Scientist: The target is a nucleic acid-binding protein from Verrucomicrobiales, possibly one domain of it: MFILDTNHLRELTDGTVLGEKLRQRILASKTGVVTSIISADESLRGWLALIARAASPERESEAYSRLNETISILGDLVRLPYDLDAAARFQSFRKAGVRIGSKDLKIACIALEYDATVLTRNTRDFAVVPGLKMENWLD

The starting nanobody, numbered sequentially along its chain, is: QVQLQESGGGLVQPGGSLRLSCAASGSDISLYRMGWYRQAPGKQRELVAAIGRIGITVYADSVKGRFTISRDNAKNTVYLQMNSLKPEDTAVYYCTAINLALLSEYWGQGTQVTVSS

Computed backbone of the complex, before any changes:
Amino acid sequence: MFILDTNHLRELTDGTVLGEKLRQRILASKTGVVTSIISADESLRGWLALIARAASPERESEAYSRLNETISILGDLVRLPYDLDAAARFQSFRKAGVRIGSKDLKIACIALEYDATVLTRNTRDFAVVPGLKMENWLD
Amino acid sequence: QVQLQESGGGLVQPGGSLRLSCAASGSDISLYRMGWYRQAPGKQRELVAAIGRIGITVYADSVKGRFTISRDNAKNTVYLQMNSLKPEDTAVYYCTAINLALLSEYWGQGTQVTVSS
């Protein structure tokens, strides 16, 4: 099972050339990819912030269209939950001194619970998490 | 099953224009992300343009400002307007339909575009 980190998900939701290449790689794998509710939260917050700061009706309209496209893409993906088992693992890693950003650590905890491989460009940052599998599908 | 049929290819002089059409049957394209890819002889297939279900577009850098992708869900058709054509645009152009939730990917048979004087 492969789980998209926030950056992999963002390439799909932002409509980039790398995102189109990633779609092709997902289809060729014949294995469905998932994301997490953590990455969905980050993606939606990004567009909500841009809507709030839109300087013109044209920019506001575009930001709402981007939000709508993001919601559509998230509907095509399973979003794994951040449940009590993931939360307990998060606290355990923090007590053990694992140093990585809180959002990324939550993704890692979800991935470990489901025995999933994290798709990330930040392989060095995620490597500090014990037992985590990771690959980079963007480079 | 989705069937995709491209049309509108041909021979055109540099600086000219073509409009490609991709008619879909067997399913409603409103369910799909639609796209155009191209492959020149001896080269790898590359993205030209894509359009999301909501209408957000993506273009390869080499075609930005010259090509426009659009979709007409009511006619079950996607278009590629190609302006200011260059010899390097010479390729077979393929229409695609993708839905990641269904792990589905459909390709047309392609239409030849040749840009030559």
């Amino acid at each position: 099972m492969f789980i998209l980190d926030t950056n992999h998900l963002r390439e799909l939701t932002d409509g980039t050339v790398l995102g189109e290449k990633l779609r092709q790689r997902i289809l060729a794998s014949k294995t469905g990819v998932v994301t997490s509710i953590i990455s969905a939260d980050e993606s939606l917050r990004g567009w909500l912030a841009l809507i709030a700061r839109a300087a013109s009706p044209e920019r506001e309209s575009e930001a709402y269209s981007r939000l709508n496209e993001t919601i559509s893409i998230l509907g095509d993906l399973v979003r794994l939950p951040y449940d009590l088992d993931a939360a307990a693992r998060f606290q355990s890693f923090r007590k053990a001194g694992v140093r990585i950003g809180s959002k990324d650590l939550k993704i890692a905890c979800i991935a470990l619970e489901y025995d999933a491989t994290v798709l990330t460009r930040n392989t060095r940052d995620f490597a500090v998490v014990p037992g985590l599998k990771m690959e980079n599908w963007l480079d | 099953q989705v069937q995709l049929q491209e049309s509108g290819g041909g021979l055109v002089q540099p600086g000219g224009s073509l409009r490609l059409s991709c008619a879909a049957s067997g399913s409603d394209i409103s369910l799909y992300r639609m796209g155009w890819y191209r492959q020149a002889p001896g080269k790898q297939r590359e993205l030209v343009a894509a359009i999301g279900r909501i209408g957000i577009t993506v273009y390869a850098d080499s075609v930005k400002g010259r090509f426009t992708i659009s979709r007409d869900n009511a006619k079950n058709t996607v278009y590629l307007q190609m302006n200011s054509l260059k010899p390097e645009d010479t390729a077979v152009y393929y229409c695609t339909a993708i839905n990641l939730a269904l792990l589905s990917e459909y390709w047309g048979q392609g239409t030849q575009v040749t840009v030559s004087s």

Colleague: Every structure and outcome here is a computed prediction, with no experiment to confirm it.

Scientist: What does T57D+A101W do? T57 in CDR2 grazes target G15, and A101 in CDR3 rests against target D76.

Colleague: It scores far below the starting design, our template, and gives no reliable binding pose. Tryptophan may be too bulky for alanine's place, though the new charge at 57 could also be responsible.

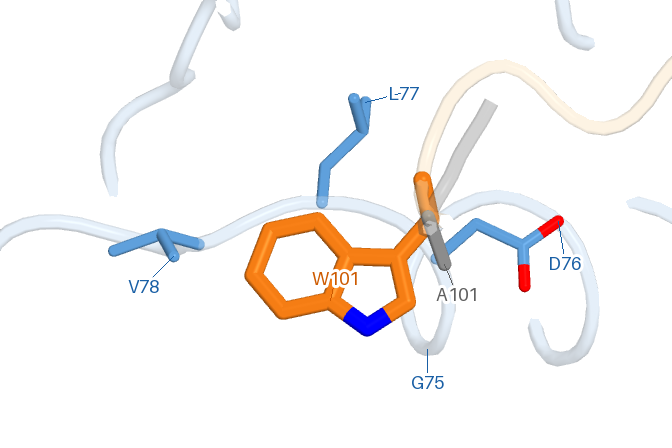
A101W laid onto the template's pose near target D76 and L77, with the old side chain gray, the new one orange and target residues blue. Throughout, dashed lines are the polar contacts of just the one model drawn; a bond that most other predictions lack is treated as absent in the text.

Scientist: And R33L+I56Q? R33 in CDR1 forms salt bridges with target E20 and E69 and lies against R23. I56 in CDR2 contacts target S65, R66 and E69.

Colleague: Predicted binding is much weaker, and the nanobody's placement is uncertain. Leucine cannot pair with either glutamate, a plausible cost, but the change at 56 may contribute.

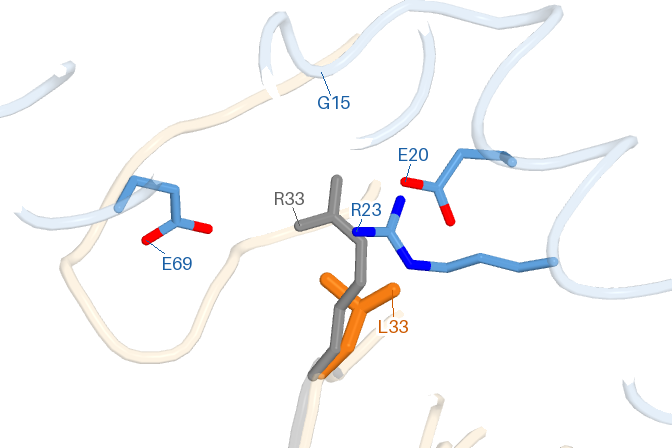
R33L overlaid on the template's pose, with target E20, R23 and E69.

Scientist: Take G52T+L100Q. G52 in CDR2 just reaches target E69, while L100 in CDR3 nestles against target R23, I26 and L27.

Colleague: That is expected to reduce affinity sharply, and no dependable pose emerges. Glutamine puts a polar amide where leucine meets a largely hydrophobic patch, and branched threonine may crowd position 52.

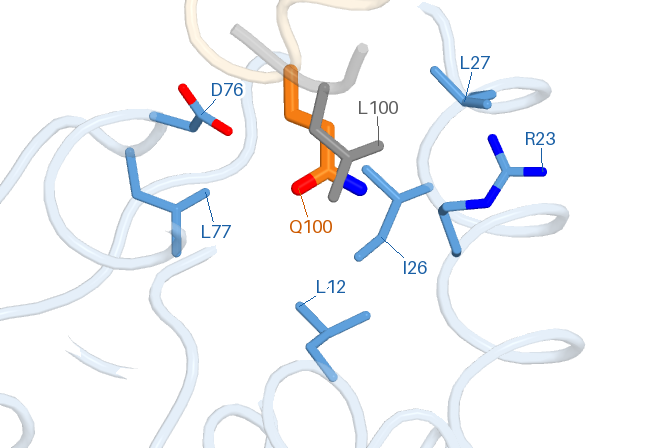
L100Q with target L12, R23, I26 and L27.

Scientist: What about I54S+V58L, both in CDR2? I54 touches target N68, E69 and S72, with a backbone hydrogen bond to E69. V58 covers target G15, T16 and V17.

Colleague: It scores far below the template, with no trustworthy pose. Serine offers less nonpolar surface, and leucine may fit the target's loop less well than valine.

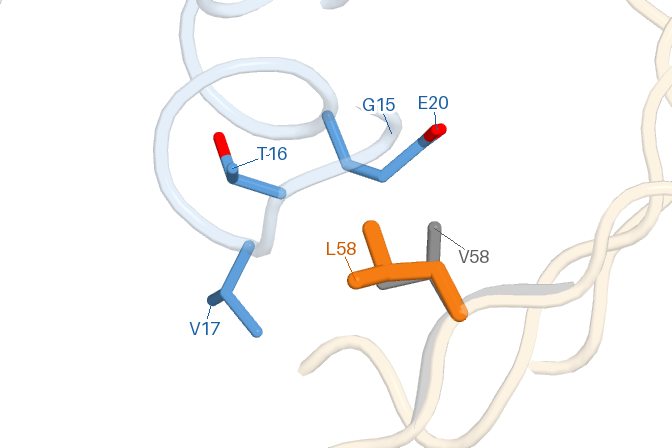
V58L placed on the template's pose beside target G15, T16 and V17.

Scientist: How does A50M+R53P fare in CDR2? A50 sits against target E20, and R53 makes a salt bridge with target D76.

Colleague: Predicted binding is far weaker, and the pose is unresolved. Proline removes the charge and restricts the backbone, while methionine needs more room than alanine. Either could explain it.

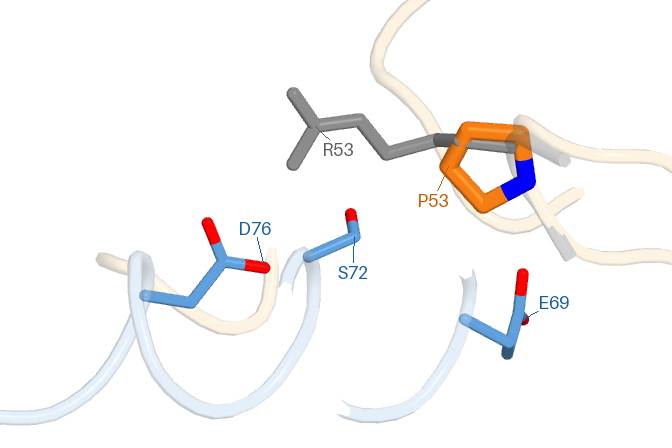
R53P superimposed on the template's pose, with target E69, S72 and D76.

Scientist: Suppose we make G52Y+L103M. G52 has that faint contact with target E69, and L103 in CDR3 leans on target G32.

Colleague: The pair is expected to reduce affinity greatly, with no credible pose. Replacing glycine with an aromatic ring is the more drastic change, so crowding is my guess.

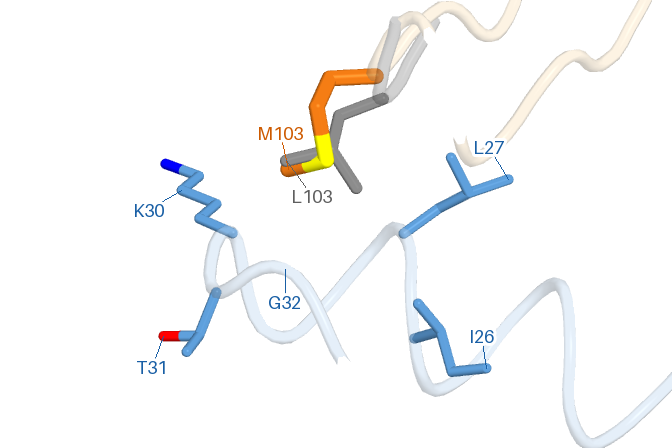
L103M laid onto the template's pose near target K30, T31 and G32.

Scientist: And A50N+L103N, replacing the residues that touch target E20 and G32, respectively?

Colleague: It scores far below the template and cannot be placed reliably. Both variants that enlarge A50 fare badly, suggesting little room beside target E20, but neither isolates that change.

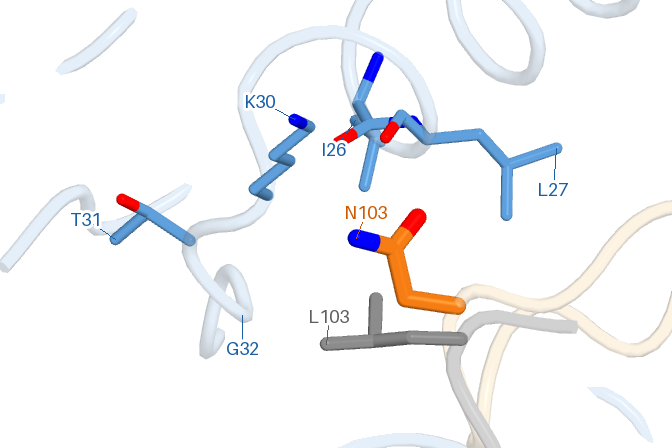
L103N overlaid on the template's pose, with target L27, T31 and G32.

Scientist: What happens with I56R+N99S? I56 lies along target S65, R66 and E69, and N99 in CDR3 has no consistent target contact.

Colleague: Predicted binding is stronger, so this becomes the template. R56 forms a salt bridge with target E62 and a hydrogen bond with S65, and still contacts R66 and E69. These additions may outweigh the nearby positive charge of R66. S99 only brushes target L27. Elsewhere, binder R53 gains a hydrogen bond to target S72, and binder V58 loses target V17. The gain belongs to the pair.

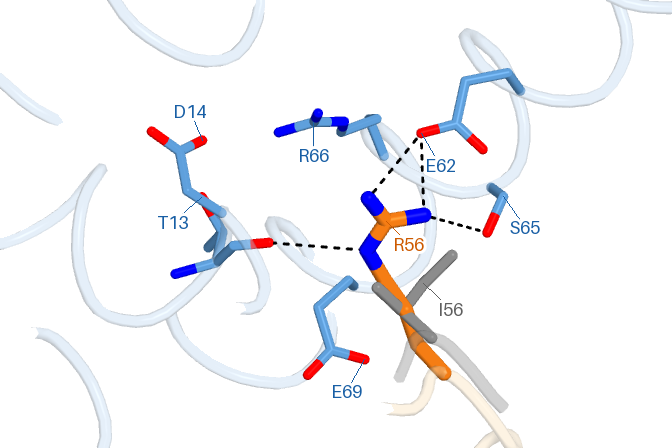
I56R with target E62, S65, R66 and E69.

Scientist: From there, what does I54L+L103N give? I54 now contacts target N68 and E69, and L103 only skims target L27.

Colleague: It scores above the template, and both changes carry forward. L54 keeps only target N68, N103 still skims L27, and binder E105 loses its contact with L27. These contacts don't explain the gain. L103N also appeared in the much poorer A50N variant, which casts more suspicion on A50N, although the template differed.

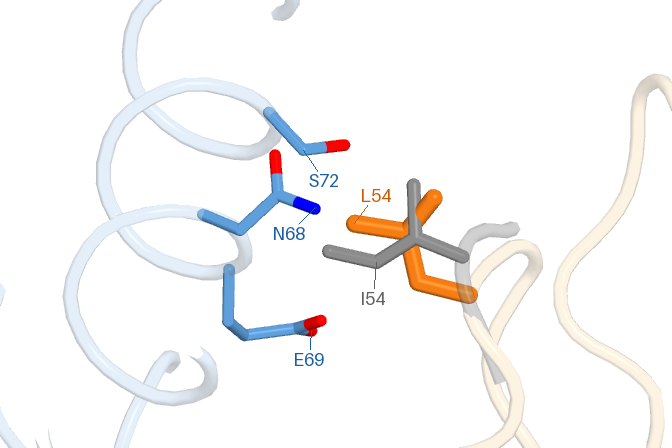
I54L beside target N68, E69 and S72.

Scientist: Consider R56Q+Y59L. R56 has its bonds to target E62 and S65, and Y59 in CDR2 grazes target V17.

Colleague: Predicted binding is much weaker. Q56 retains only target E69, while L59 still grazes V17. Losing arginine's contacts may matter, but so might losing the ring at 59, which could support the nanobody's own structure.

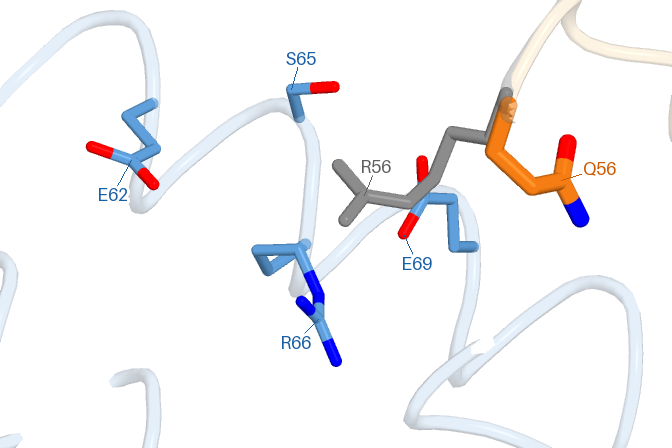
R56Q with target E62, S65, R66 and E69.

Scientist: What of I98D+S99G in CDR3? I98 rests on target R23 and L27, and S99 lightly touches that same L27.

Colleague: It is expected to reduce affinity substantially, even though D98 keeps both contacts and adds a salt bridge with target R23. G99 brushes target R23 and L27, and binder A50 loses target E20. A charge beside leucine may cost more in shed water than the bridge repays, or glycine may loosen the loop.

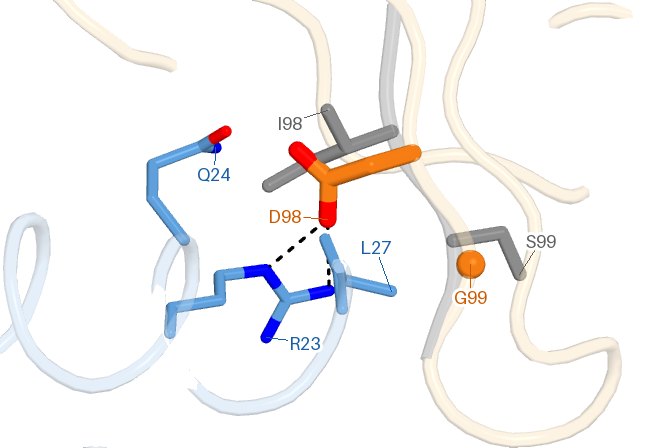
I98D and S99G with target R23, Q24 and L27.

Scientist: And R56K+V58A? R56 spans target E62, S65, R66 and E69, while V58 contacts target G15 and T16.

Colleague: That scores far below the template. K56 keeps the salt bridge and target E69, but loses the hydrogen bond to S65 and the packing against R66. A58 reaches only target G15, and binder E105 loses its hydrogen bond to target Q24. Preserving the charge doesn't rescue this pair, and the smaller side chain at 58 may be part of the cost.

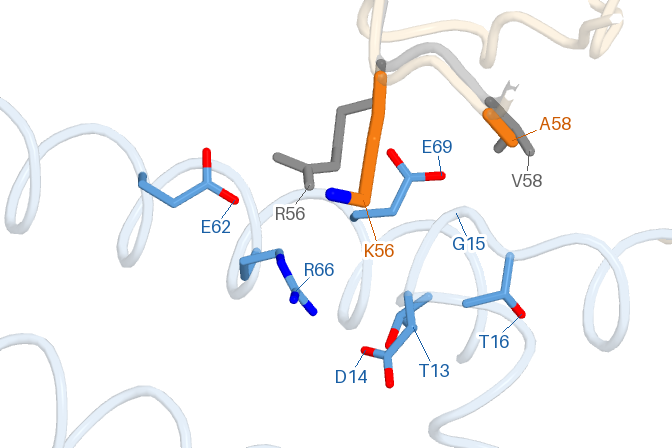
R56K and V58A with target G15, T16, E62, R66 and E69.

Scientist: How about L54P+R56Y? L54 touches target N68, and R56 holds its salt bridge with target E62.

Colleague: Predicted binding is weaker. P54 contacts target N68 and S72. Y56 lies against target S65, R66 and E69 and hydrogen-bonds to R66, but has no salt bridge. Binder E105 regains target L27, while binder A50 and V58 lose target E20 and T16, respectively. Proline or the ring may shift how CDR2 sits.

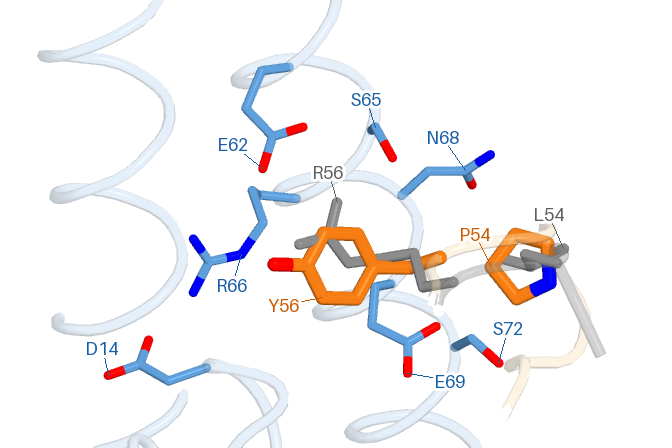
R56Y and L54P with target E62, S65, R66, N68, E69 and S72.

Scientist: What does R56A+S104T do? R56 stretches along the target helix from E62 to E69, and S104 in CDR3 just reaches target L27.

Colleague: It scores below the template. A56 has only a faint contact with target E69, and T104 touches L27 as lightly as serine does. Lost contact at 56 is the likelier cause. The drop is smaller than with the glutamine or lysine pairs, hinting that their changes at 59 and 58 matter.

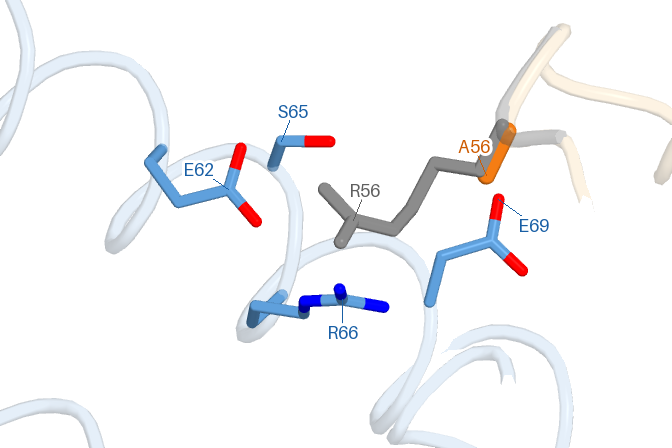
R56A near target E62, S65, R66 and E69.

Scientist: And R56H+I98T? R56 bonds to target E62 and S65, and I98 contacts target R23 and L27.

Colleague: Predicted binding is about the same, so the template stays. H56 lies against target R66 and E69 without either bond, and T98 keeps only target L27. The salt bridge is therefore not indispensable here. Histidine's packing may suffice, or the two changes may offset each other.

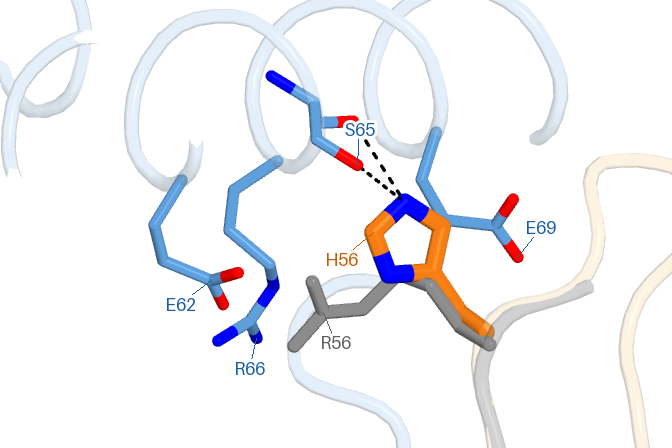
R56H with target E62, S65, R66 and E69.

Scientist: Take S99R+L100M. S99 grazes target L27, and L100 sits against target I26 and L27.

Colleague: The pair is expected to reduce affinity sharply. R99 brushes target D76, and M100 contacts target L12, R23 and I26 but leaves L27. Binder A101 gains a backbone hydrogen bond with target D76, and binder E105 regains L27. The added contacts don't explain the drop. Perhaps leucine's shape suits this patch better, or arginine disturbs the loop.

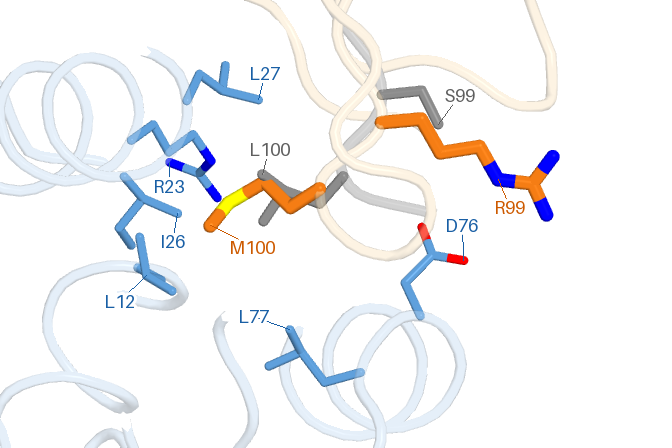
L100M and S99R with target L12, R23, I26, L27 and D76.

Scientist: What about G52S+I98M? G52 now has no consistent target contact, and I98 rests on target R23 and L27.

Colleague: Predicted binding is stronger, and both changes are kept. S52 hydrogen-bonds to target E69, and M98 adds target Q24 to its contacts. Binder L54 gains target E69, while binder E105 loses its hydrogen bond to Q24. Serine may be small enough to fit where threonine and tyrosine might not, and flexible methionine may follow the helix surface better. Neither can take sole credit.

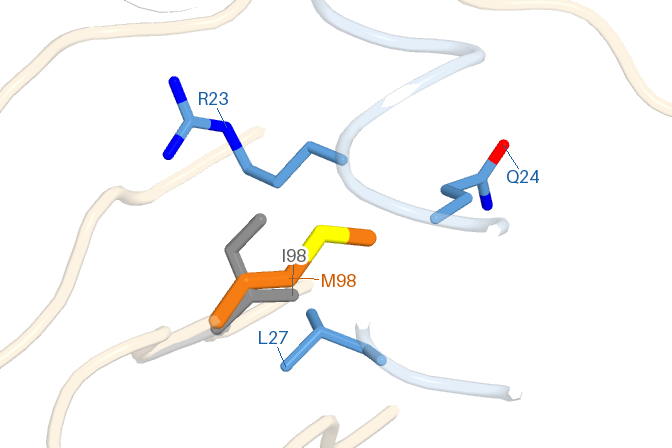
I98M with target R23, Q24 and L27.

Scientist: Which design comes out best overall?

Colleague: That one, which carries G52S+I54L+I56R+I98M+N99S+L103N. It scores far above the start and has a confidently predicted interface. Its sequence is: QVQLQESGGGLVQPGGSLRLSCAASGSDISLYRMGWYRQAPGKQRELVAAISRLGRTVYADSVKGRFTISRDNAKNTVYLQMNSLKPEDTAVYYCTAMSLALNSEYWGQGTQVTVSS

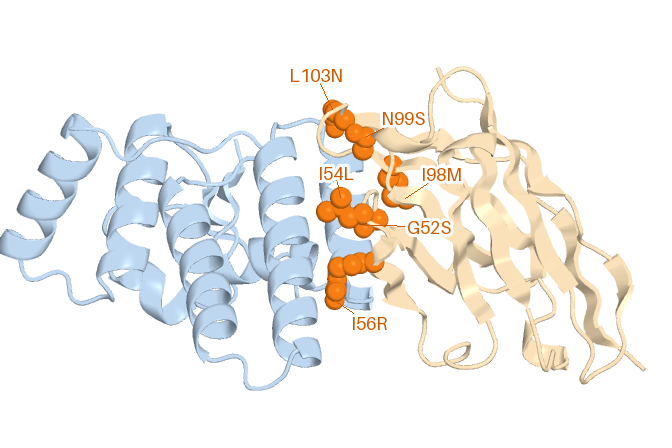
The final complex, with the target pale blue, the binder pale orange and side chains that differ from the start as orange spheres.

Scientist: So what does this target want from a binder?

Colleague: The predictions favor positive and polar partners for its acidic residues: binder R33 for target E20, R53 for D76 and S72, R56 for E62 and S65, and a small hydrogen-bond donor, S52, for E69. Histidine at 56 holds level when paired with I98T.

They also favor nonpolar side chains, binder M98 and L100, over target R23, Q24, I26 and L27. Binder L54 covers target N68 and E69, and binder V58 meets target G15, T16 and E20. In the framework, Y37 rests on target Q24, and L47 on target V17 and E20.

The predictions disfavor variants that enlarge binder A50 or A101, put more than serine at 52, replace R33, V58 or L100, place a negative charge at 98, or introduce proline at 53 or 54. Every step pairs two changes, so these preferences are inferences, and an extra salt bridge or hydrogen bond is no guarantee of stronger predicted binding.